# Substitutions in a minibinder against Vibrio GPD

The target was phage late control gene D protein (GPD) from Vibrio.

Target sequence: MKQQTYIELFEHETQQVDQPACFSRFGRVVDFNKATNSVRINFADNPLEQPIWARLERHFEASELKLSVDNQARCWVEFVNQDLTLPVVTEIYFGVSGDGKELILSVDKLTVETSNELAIISGNAETHYRGKEGSVTTDAEHVTSKASVAQKILGGTIAIN

Starting minibinder: PRELARRLKELGATDVIFLPGPVVVEYPVKGKLYFANIPARGKSVDEVVEIAKRKIAKVKEYNQ

Predicted structure:
Amino acid sequence: MKQQTYIELFEHETQQVDQPACFSRFGRVVDFNKATNSVRINFADNPLEQPIWARLERHFEASELKLSVDNQARCWVEFVNQDLTLPVVTEIYFGVSGDGKELILSVDKLTVETSNELAIISGNAETHYRGKEGSVTTDAEHVTSKASVAQKILGGTIAIN
Amino acid sequence: PRELARRLKELGATDVIFLPGPVVVEYPVKGKLYFANIPARGKSVDEVVEIAKRKIAKVKEYNQ
């Protein structure tokens, strides 16, 4: 009853081959070139067999680009004239999200500044900086402090139990 | 490979990058560098150059 209609509809759908989806989408940064203001990215339904090069739409510092590569940062990918081979990256996202299990910082200098409190916590081991109280507290089941040359312990009072 | 890069530079490419499979053409449009990632596996130099012409034209048209 509808079998001949199915053949015509199926042939219609085949002849109306859907154009490749070209929606803007998330991608991952895998390499960069600061000199050309570009990144190598991968994204869903990439028609090529490997990550490809895209222009960055805005300026990024070399340290930002290195951070993005080290962590395979998510980025927003747009395509010139609906062409998946002509990607442009409009934004790179530097937040840890999803199942991000690792953050890599590879810098000559890292400064961490807070107005009130900094806490570094790993399970039951922690160090707290409380700036307004002027205190640093380390609390763990085990604490080892070792110096190969010299170790100094200075204070107005020193309590060892 | 050398001939392909030469012909792509005649089209206005500032650099040509050979990846496994695709060829990446770096070219300027209105003072900005753009990149065309061209599937080159199994294609002749002439075929890749023609694809490159079309990709470059798309970007130039987009930037009008």

Every structure and every effect on binding described here was predicted by computation, not measured.

## Round 1: L19M+P20I

L19M+P20I decreased predicted affinity relative to the starting design. Binder Leu19, in the first strand, had rested against target Arg40 and Gln50, while Pro20 in the adjoining loop hydrogen-bonded to Gln50 through its backbone. The variant could not be placed reliably on the target, so its contacts offered no explanation.

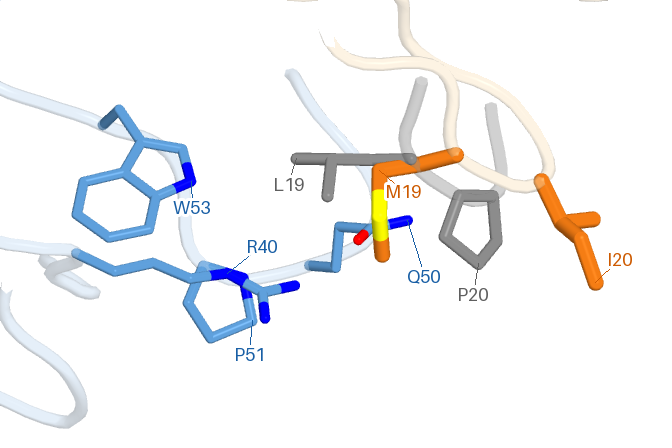
L19M+P20I overlaid on the earlier pose near target Arg40, Gln50 and Trp53, with old side chains gray, new ones orange and target residues blue. Throughout, dashed lines are the polar contacts of just the one model drawn; the discussion ignores those that don't recur across predictions.

## Round 2: A36L+K58R

Predicted affinity increased greatly with A36L+K58R, which became the running best. In the binder's third strand, Ala36 had only grazed target Thr85 and Leu86, whereas the larger leucine made a hydrophobic contact with Leu86. In the second helix, Arg58 kept the lysine's salt bridge to target Asp83 and added a backbone hydrogen bond with Asn81. Either substitution, or both, could have supplied the gain.

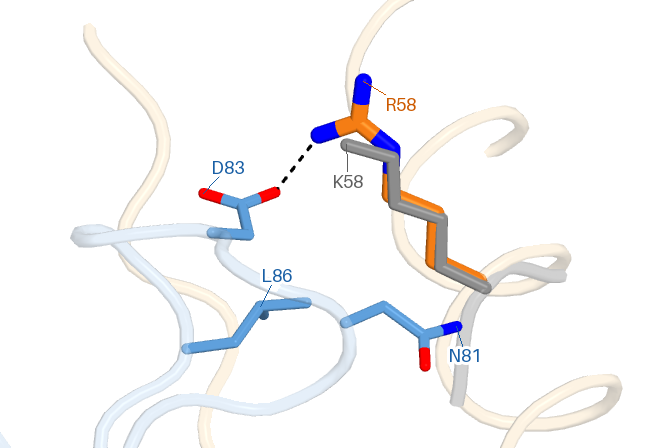
K58R beside target Asn81, Asp83 and Leu86.

## Round 3: E26R+L33K

E26R+L33K brought a large decrease in predicted affinity. Binder Leu33 had leaned on target Thr36, which Glu26 only brushed, and the variant had no dependable binding mode. Adding positive charge near target Arg55 may have been unfavorable.

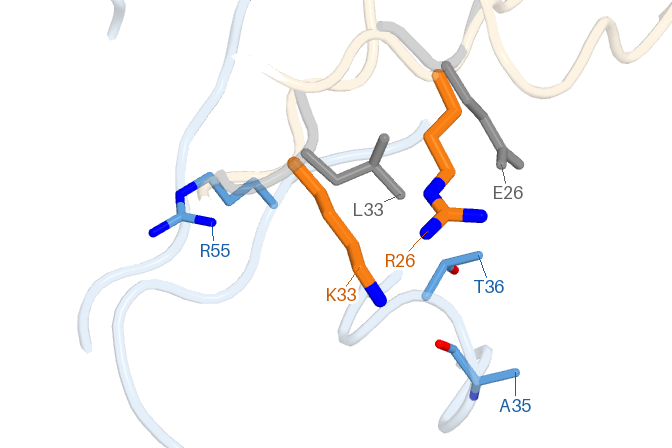
E26R+L33K overlaid on the earlier pose near target Ala35, Thr36 and Arg55.

## Round 4: P22I+Y34R

With P22I+Y34R, predicted affinity decreased sharply. Binder Pro22, in the second strand, had met target Leu48 and Gln50, and Tyr34, in the third, had lain against Arg55 and Val80. The new complex was uncertain, but exchanging an aromatic ring for a positive charge beside a target arginine was a plausible liability.

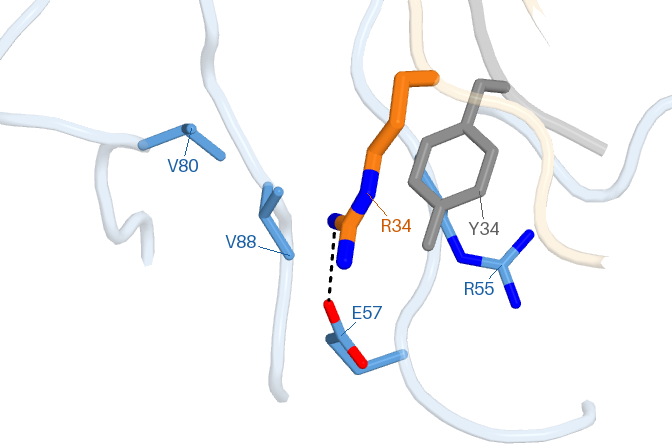
Y34R among target Arg55, Glu57, Val80 and Val88.

## Round 5: N37S+V59M

N37S+V59M decreased predicted affinity by a wide margin and left the binder's position unresolved. Binder Asn37, in the third strand, had hydrogen-bonded through its side chain to the backbones of target Trp53 and Thr85, and through its own backbone to Thr85. Serine was probably too short to bridge those partners, although replacing binder Val59 beside target Leu86 may also have mattered.

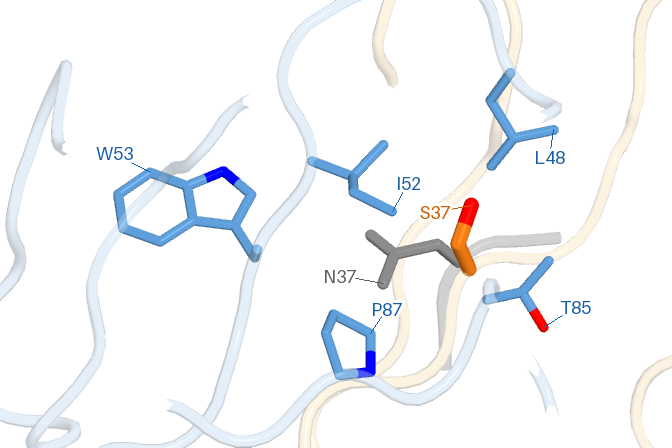
N37S overlaid on the earlier pose near target Ile52, Trp53 and Thr85.

## Round 6: L19M

L19M alone decreased predicted affinity. The binder's methionine stayed against target Arg40 and also reached Trp53, while binder Lys55 lost its close packing with target Asp83. These small shifts did not clearly explain the result.

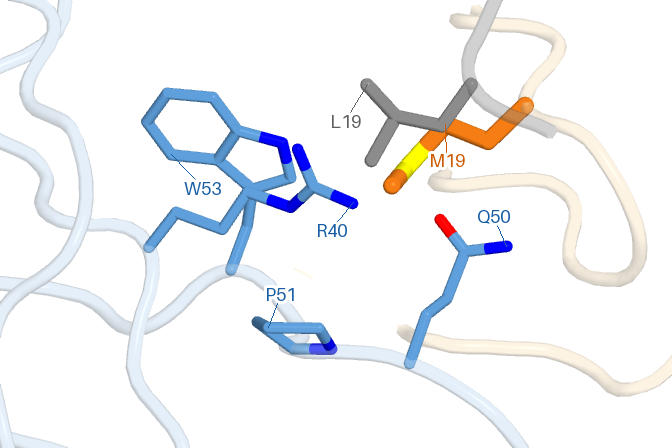
L19M beside target Arg40, Gln50 and Trp53.

## Round 7: F35Y+N37H

A steep decrease in predicted affinity followed F35Y+N37H. Binder Phe35 had sat among target Thr36, Ser38, Trp53, Ala54 and Arg55. No trustworthy arrangement emerged for the variant. An added hydroxyl might have crowded that site, and a histidine ring might have missed the hydrogen-bond partners of binder Asn37.

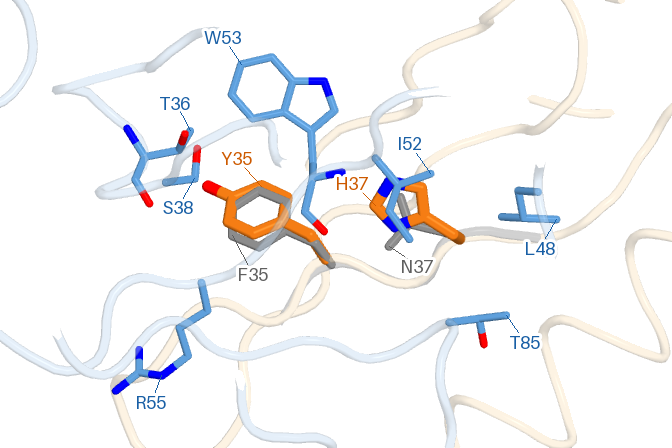
F35Y+N37H overlaid on the earlier pose near target Ser38, Trp53, Arg55 and Thr85.

## Round 8: I17L+R58K

I17L+R58K left predicted affinity essentially unchanged and was not kept. Binder Ile17 had made no consistent target contact, and leucine only skimmed Trp53. Like arginine, Lys58 formed the salt bridge with target Asp83 and the backbone hydrogen bond with Asn81. This hinted that Leu36 had mattered more in round 2, though no variant tested it alone.

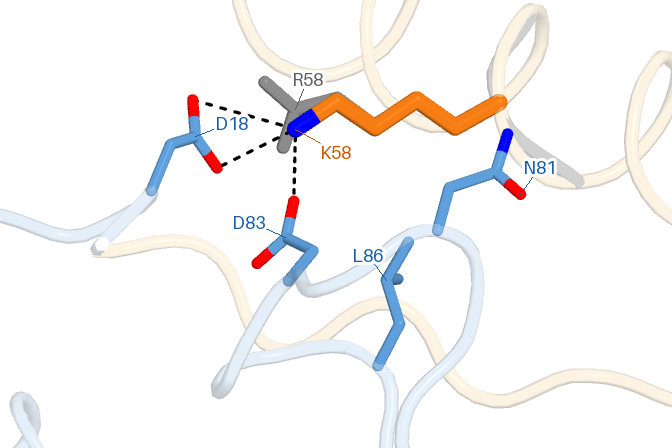
R58K near target Asn81, Asp83 and Leu86, with the old binder overlaid on the new pose.

## Round 9: L19N+Y34R

Predicted affinity decreased markedly with L19N+Y34R, and the binding geometry became doubtful. The pair replaced binder Leu19 beside target Arg40 and binder Tyr34 beside Arg55 and Val80. Y34R had now appeared with different partners and the same result, which cast suspicion on it without isolating it.

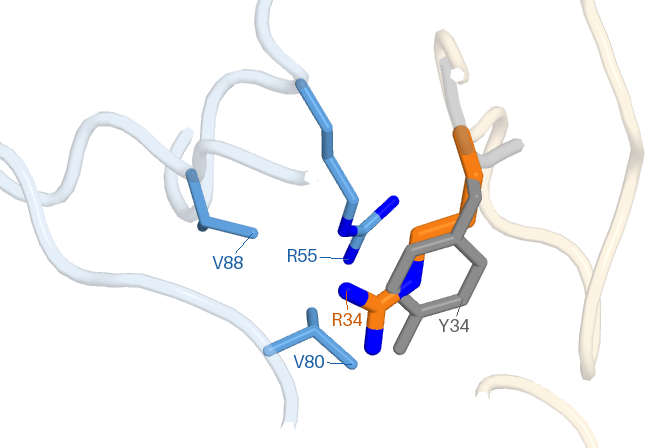
Y34R overlaid on the earlier pose near target Arg55, Val80 and Val88.

## Round 10: L19Y+R58Y

L19Y+R58Y made no appreciable difference to predicted affinity, so the running best stood. Binder Tyr19 lay against target Arg40 and Trp53 and hydrogen-bonded to the latter. Tyr58 touched target Asn81 and Leu86 but gave up the Asp83 salt bridge and the Asn81 hydrogen bond. Gains and losses may have cancelled, or that salt bridge may have been dispensable.

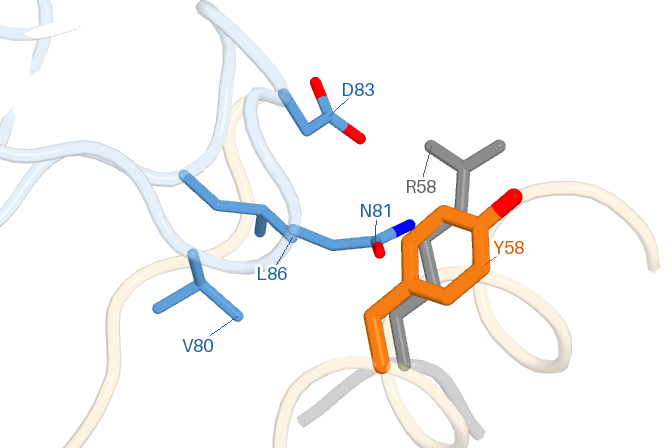
R58Y beside target Val80, Asn81, Asp83 and Leu86.

## Round 11: F35M

F35M by itself caused a large decrease in predicted affinity. The binder's methionine still reached target Ser38, Trp53 and Ala54 but lost Thr36 and Arg55, and binder Val59 parted from target Leu86. A slender, flexible chain apparently could not cover the surface that a broad, flat ring had covered.

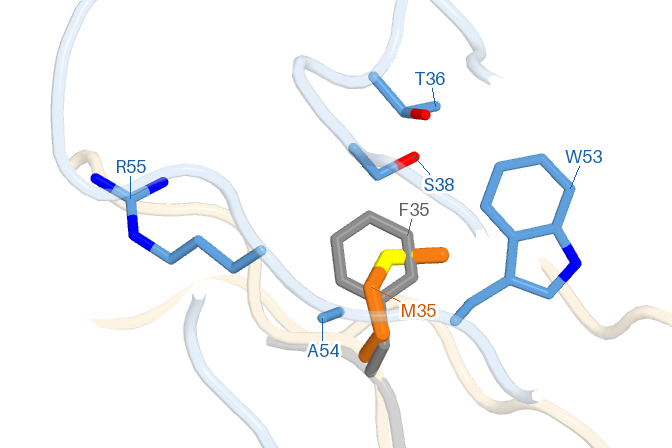
F35M among target Thr36, Ser38, Trp53, Ala54 and Arg55.

## Round 12: N37L

N37L decreased predicted affinity severely, leaving no credible placement of the binder. Leucine resembles asparagine in size and branching, but its side chain cannot hydrogen-bond to the backbones of target Trp53 and Thr85. This single substitution suggested that the site needed the polar amide as well as the shape.

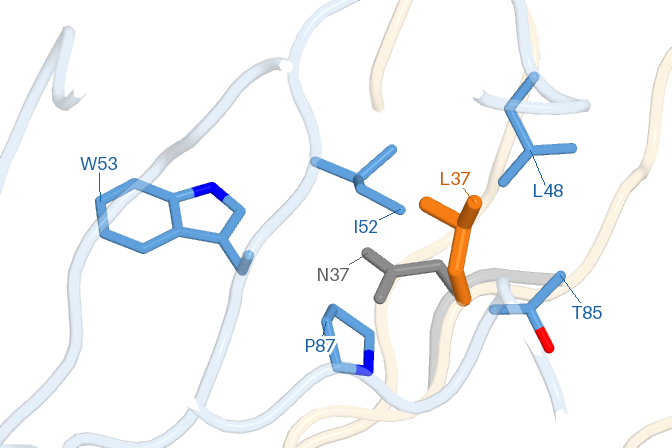
N37L overlaid on the earlier pose near target Ile52, Trp53 and Thr85.

## Round 13: Y34F+F35T

For Y34F+F35T, predicted affinity decreased substantially and the complex was poorly defined. Binder position 34 lost only a hydroxyl, whereas position 35 lost the ring that had spanned target Thr36 to Arg55. Given F35M, the small threonine was the likelier cause, and the hydroxyl's value remained unknown.

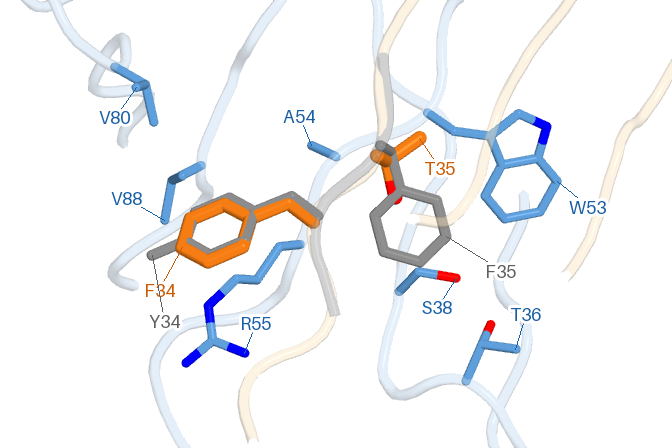
Y34F+F35T overlaid on the earlier pose near target Ser38, Trp53, Arg55 and Val80.

## Round 14: L19E+K55A

L19E+K55A increased predicted affinity and became the running best. Where binder Leu19 had simply touched target Arg40, glutamate formed a salt bridge with it and hydrogen-bonded to Gln50 and Trp53. In the binder's second helix, Ala55 kept contact with target Leu86 but surrendered the lysine's salt bridge to Asp83 and hydrogen bond to Thr85. Binder Arg58 still paired with Asp83, perhaps making the lysine redundant. The new charge pair was an attractive explanation, but neither substitution was tested separately.

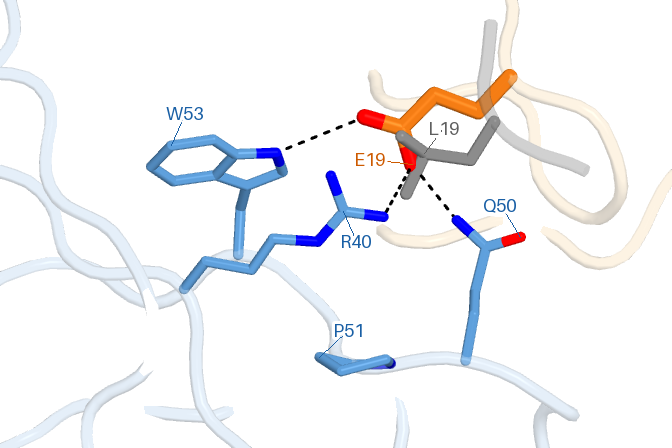
L19E beside target Arg40, Gln50 and Trp53.

## Round 15: K32Y+N37V

K32Y+N37V produced a pronounced decrease in predicted affinity, with no reliable model of the complex. Tyrosine at binder position 32 removed a positive charge from beside target Arg55, but valine at 37 could not reproduce the asparagine's side-chain hydrogen bonds. Given N37L, that loss probably dominated, hiding any effect of the tyrosine.

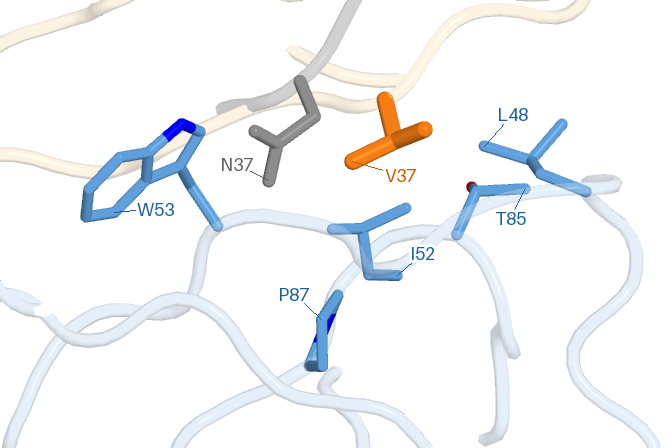
N37V near target Ile52, Trp53 and Thr85.

## Round 16: Y34K

Predicted affinity decreased steeply with Y34K. The binder's lysine formed a salt bridge with target Glu57 and kept the tyrosine's contact with Val88, but lost those with Arg55 and Val80. The binder also shifted, and its Glu19 separated from target Arg40, Gln50 and Trp53. The ring had seemingly helped to seat the binder in a way that a new charge pair could not.

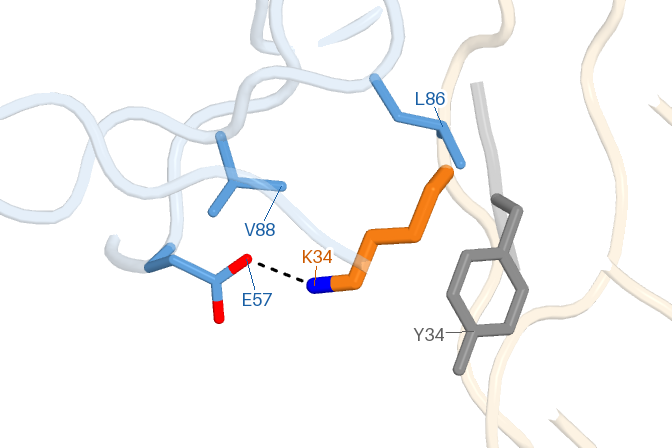
Y34K near target Glu57, Leu86 and Val88, with the old binder overlaid on the new pose.

## Round 17: P22M

P22M increased predicted affinity and was carried forward as the running best. The binder's methionine retained the proline's contacts with target Leu48 and Gln50 and extended to Ile52, probably covering more of this hydrophobic patch. Binder Glu19 lost its hydrogen bonds to target Gln50 and Trp53 but kept its salt bridge, while the backbone hydrogen bond with Gln50 moved from binder Gly21 to Pro20.

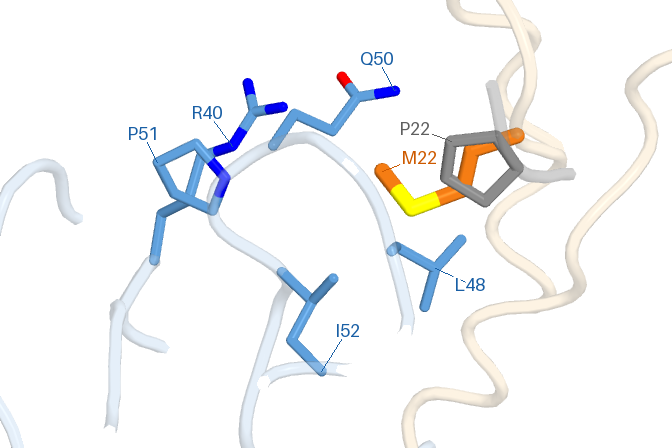
P22M beside target Leu48, Gln50 and Ile52.

## Round 18: N37H+R58Q

N37H+R58Q decreased predicted affinity drastically, and the binder found no convincing position. Glutamine removed the charge that had paired binder Arg58 with target Asp83. However, the round 10 variant had tolerated losing that charge, so replacing binder Asn37 between target Trp53 and Thr85 was the more probable cause.

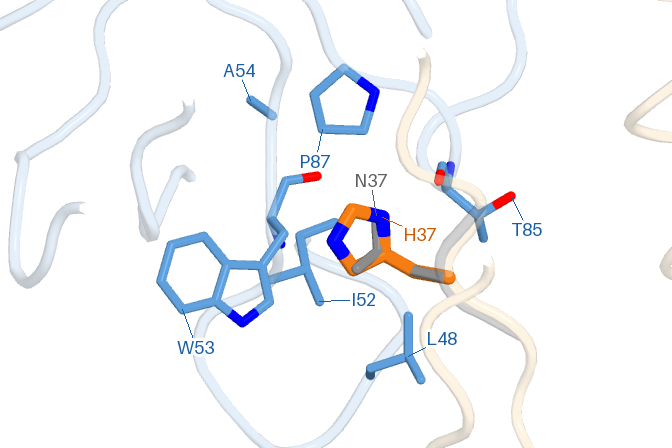
N37H overlaid on the earlier pose near target Ile52, Trp53 and Thr85.

## Round 19: E19D

With E19D, predicted affinity stayed about level, and glutamate was retained. The binder's shorter aspartate still formed the salt bridge with target Arg40, suggesting that either acid could reach this partner.

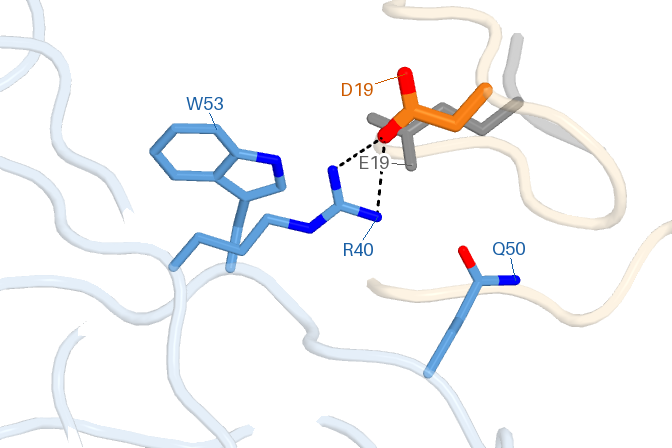
E19D beside target Arg40, Gln50 and Trp53.

## The resulting design

The best design overall came from round 17 and carried L19E+P22M+A36L+K55A+K58R. Its predicted affinity was far higher than that of the starting design, and its interface was modelled with confidence.

Final minibinder: PRELARRLKELGATDVIFEPGMVVVEYPVKGKLYFLNIPARGKSVDEVVEIAKRAIARVKEYNQ

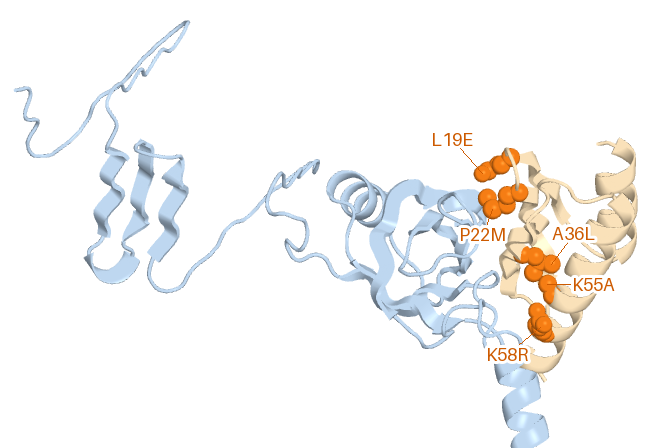
The whole final complex, with the target pale blue, the binder pale orange and side chains that differ from the start as orange spheres.

## What the predictions favored

The binder's third strand carried the core of the interface. The predictions favored a tyrosine ring at position 34 against target Arg55, Val80 and Val88, a phenylalanine at 35 across Ser38, Trp53 and their neighbors, and an asparagine at 37 bridging the backbones of Trp53 and Thr85.

Around that core, they favored a long hydrophobic side chain at binder position 22, with methionine reaching target Leu48 and Ile52. The improving pairs of substitutions also placed leucine at 36 against target Leu86 and an acid at 19 opposite Arg40, where aspartate served as well as glutamate. The second helix appeared more forgiving: alanine sufficed at 55, and position 58, near target Asp83, accepted arginine, lysine or tyrosine in the combinations tried.

The predictions argued against removing the ring at binder position 34 or 35, replacing Asn37, or adding positive charge at 34 or jointly at 26 and 33. New contacts generally helped only while the third strand's existing ones were preserved.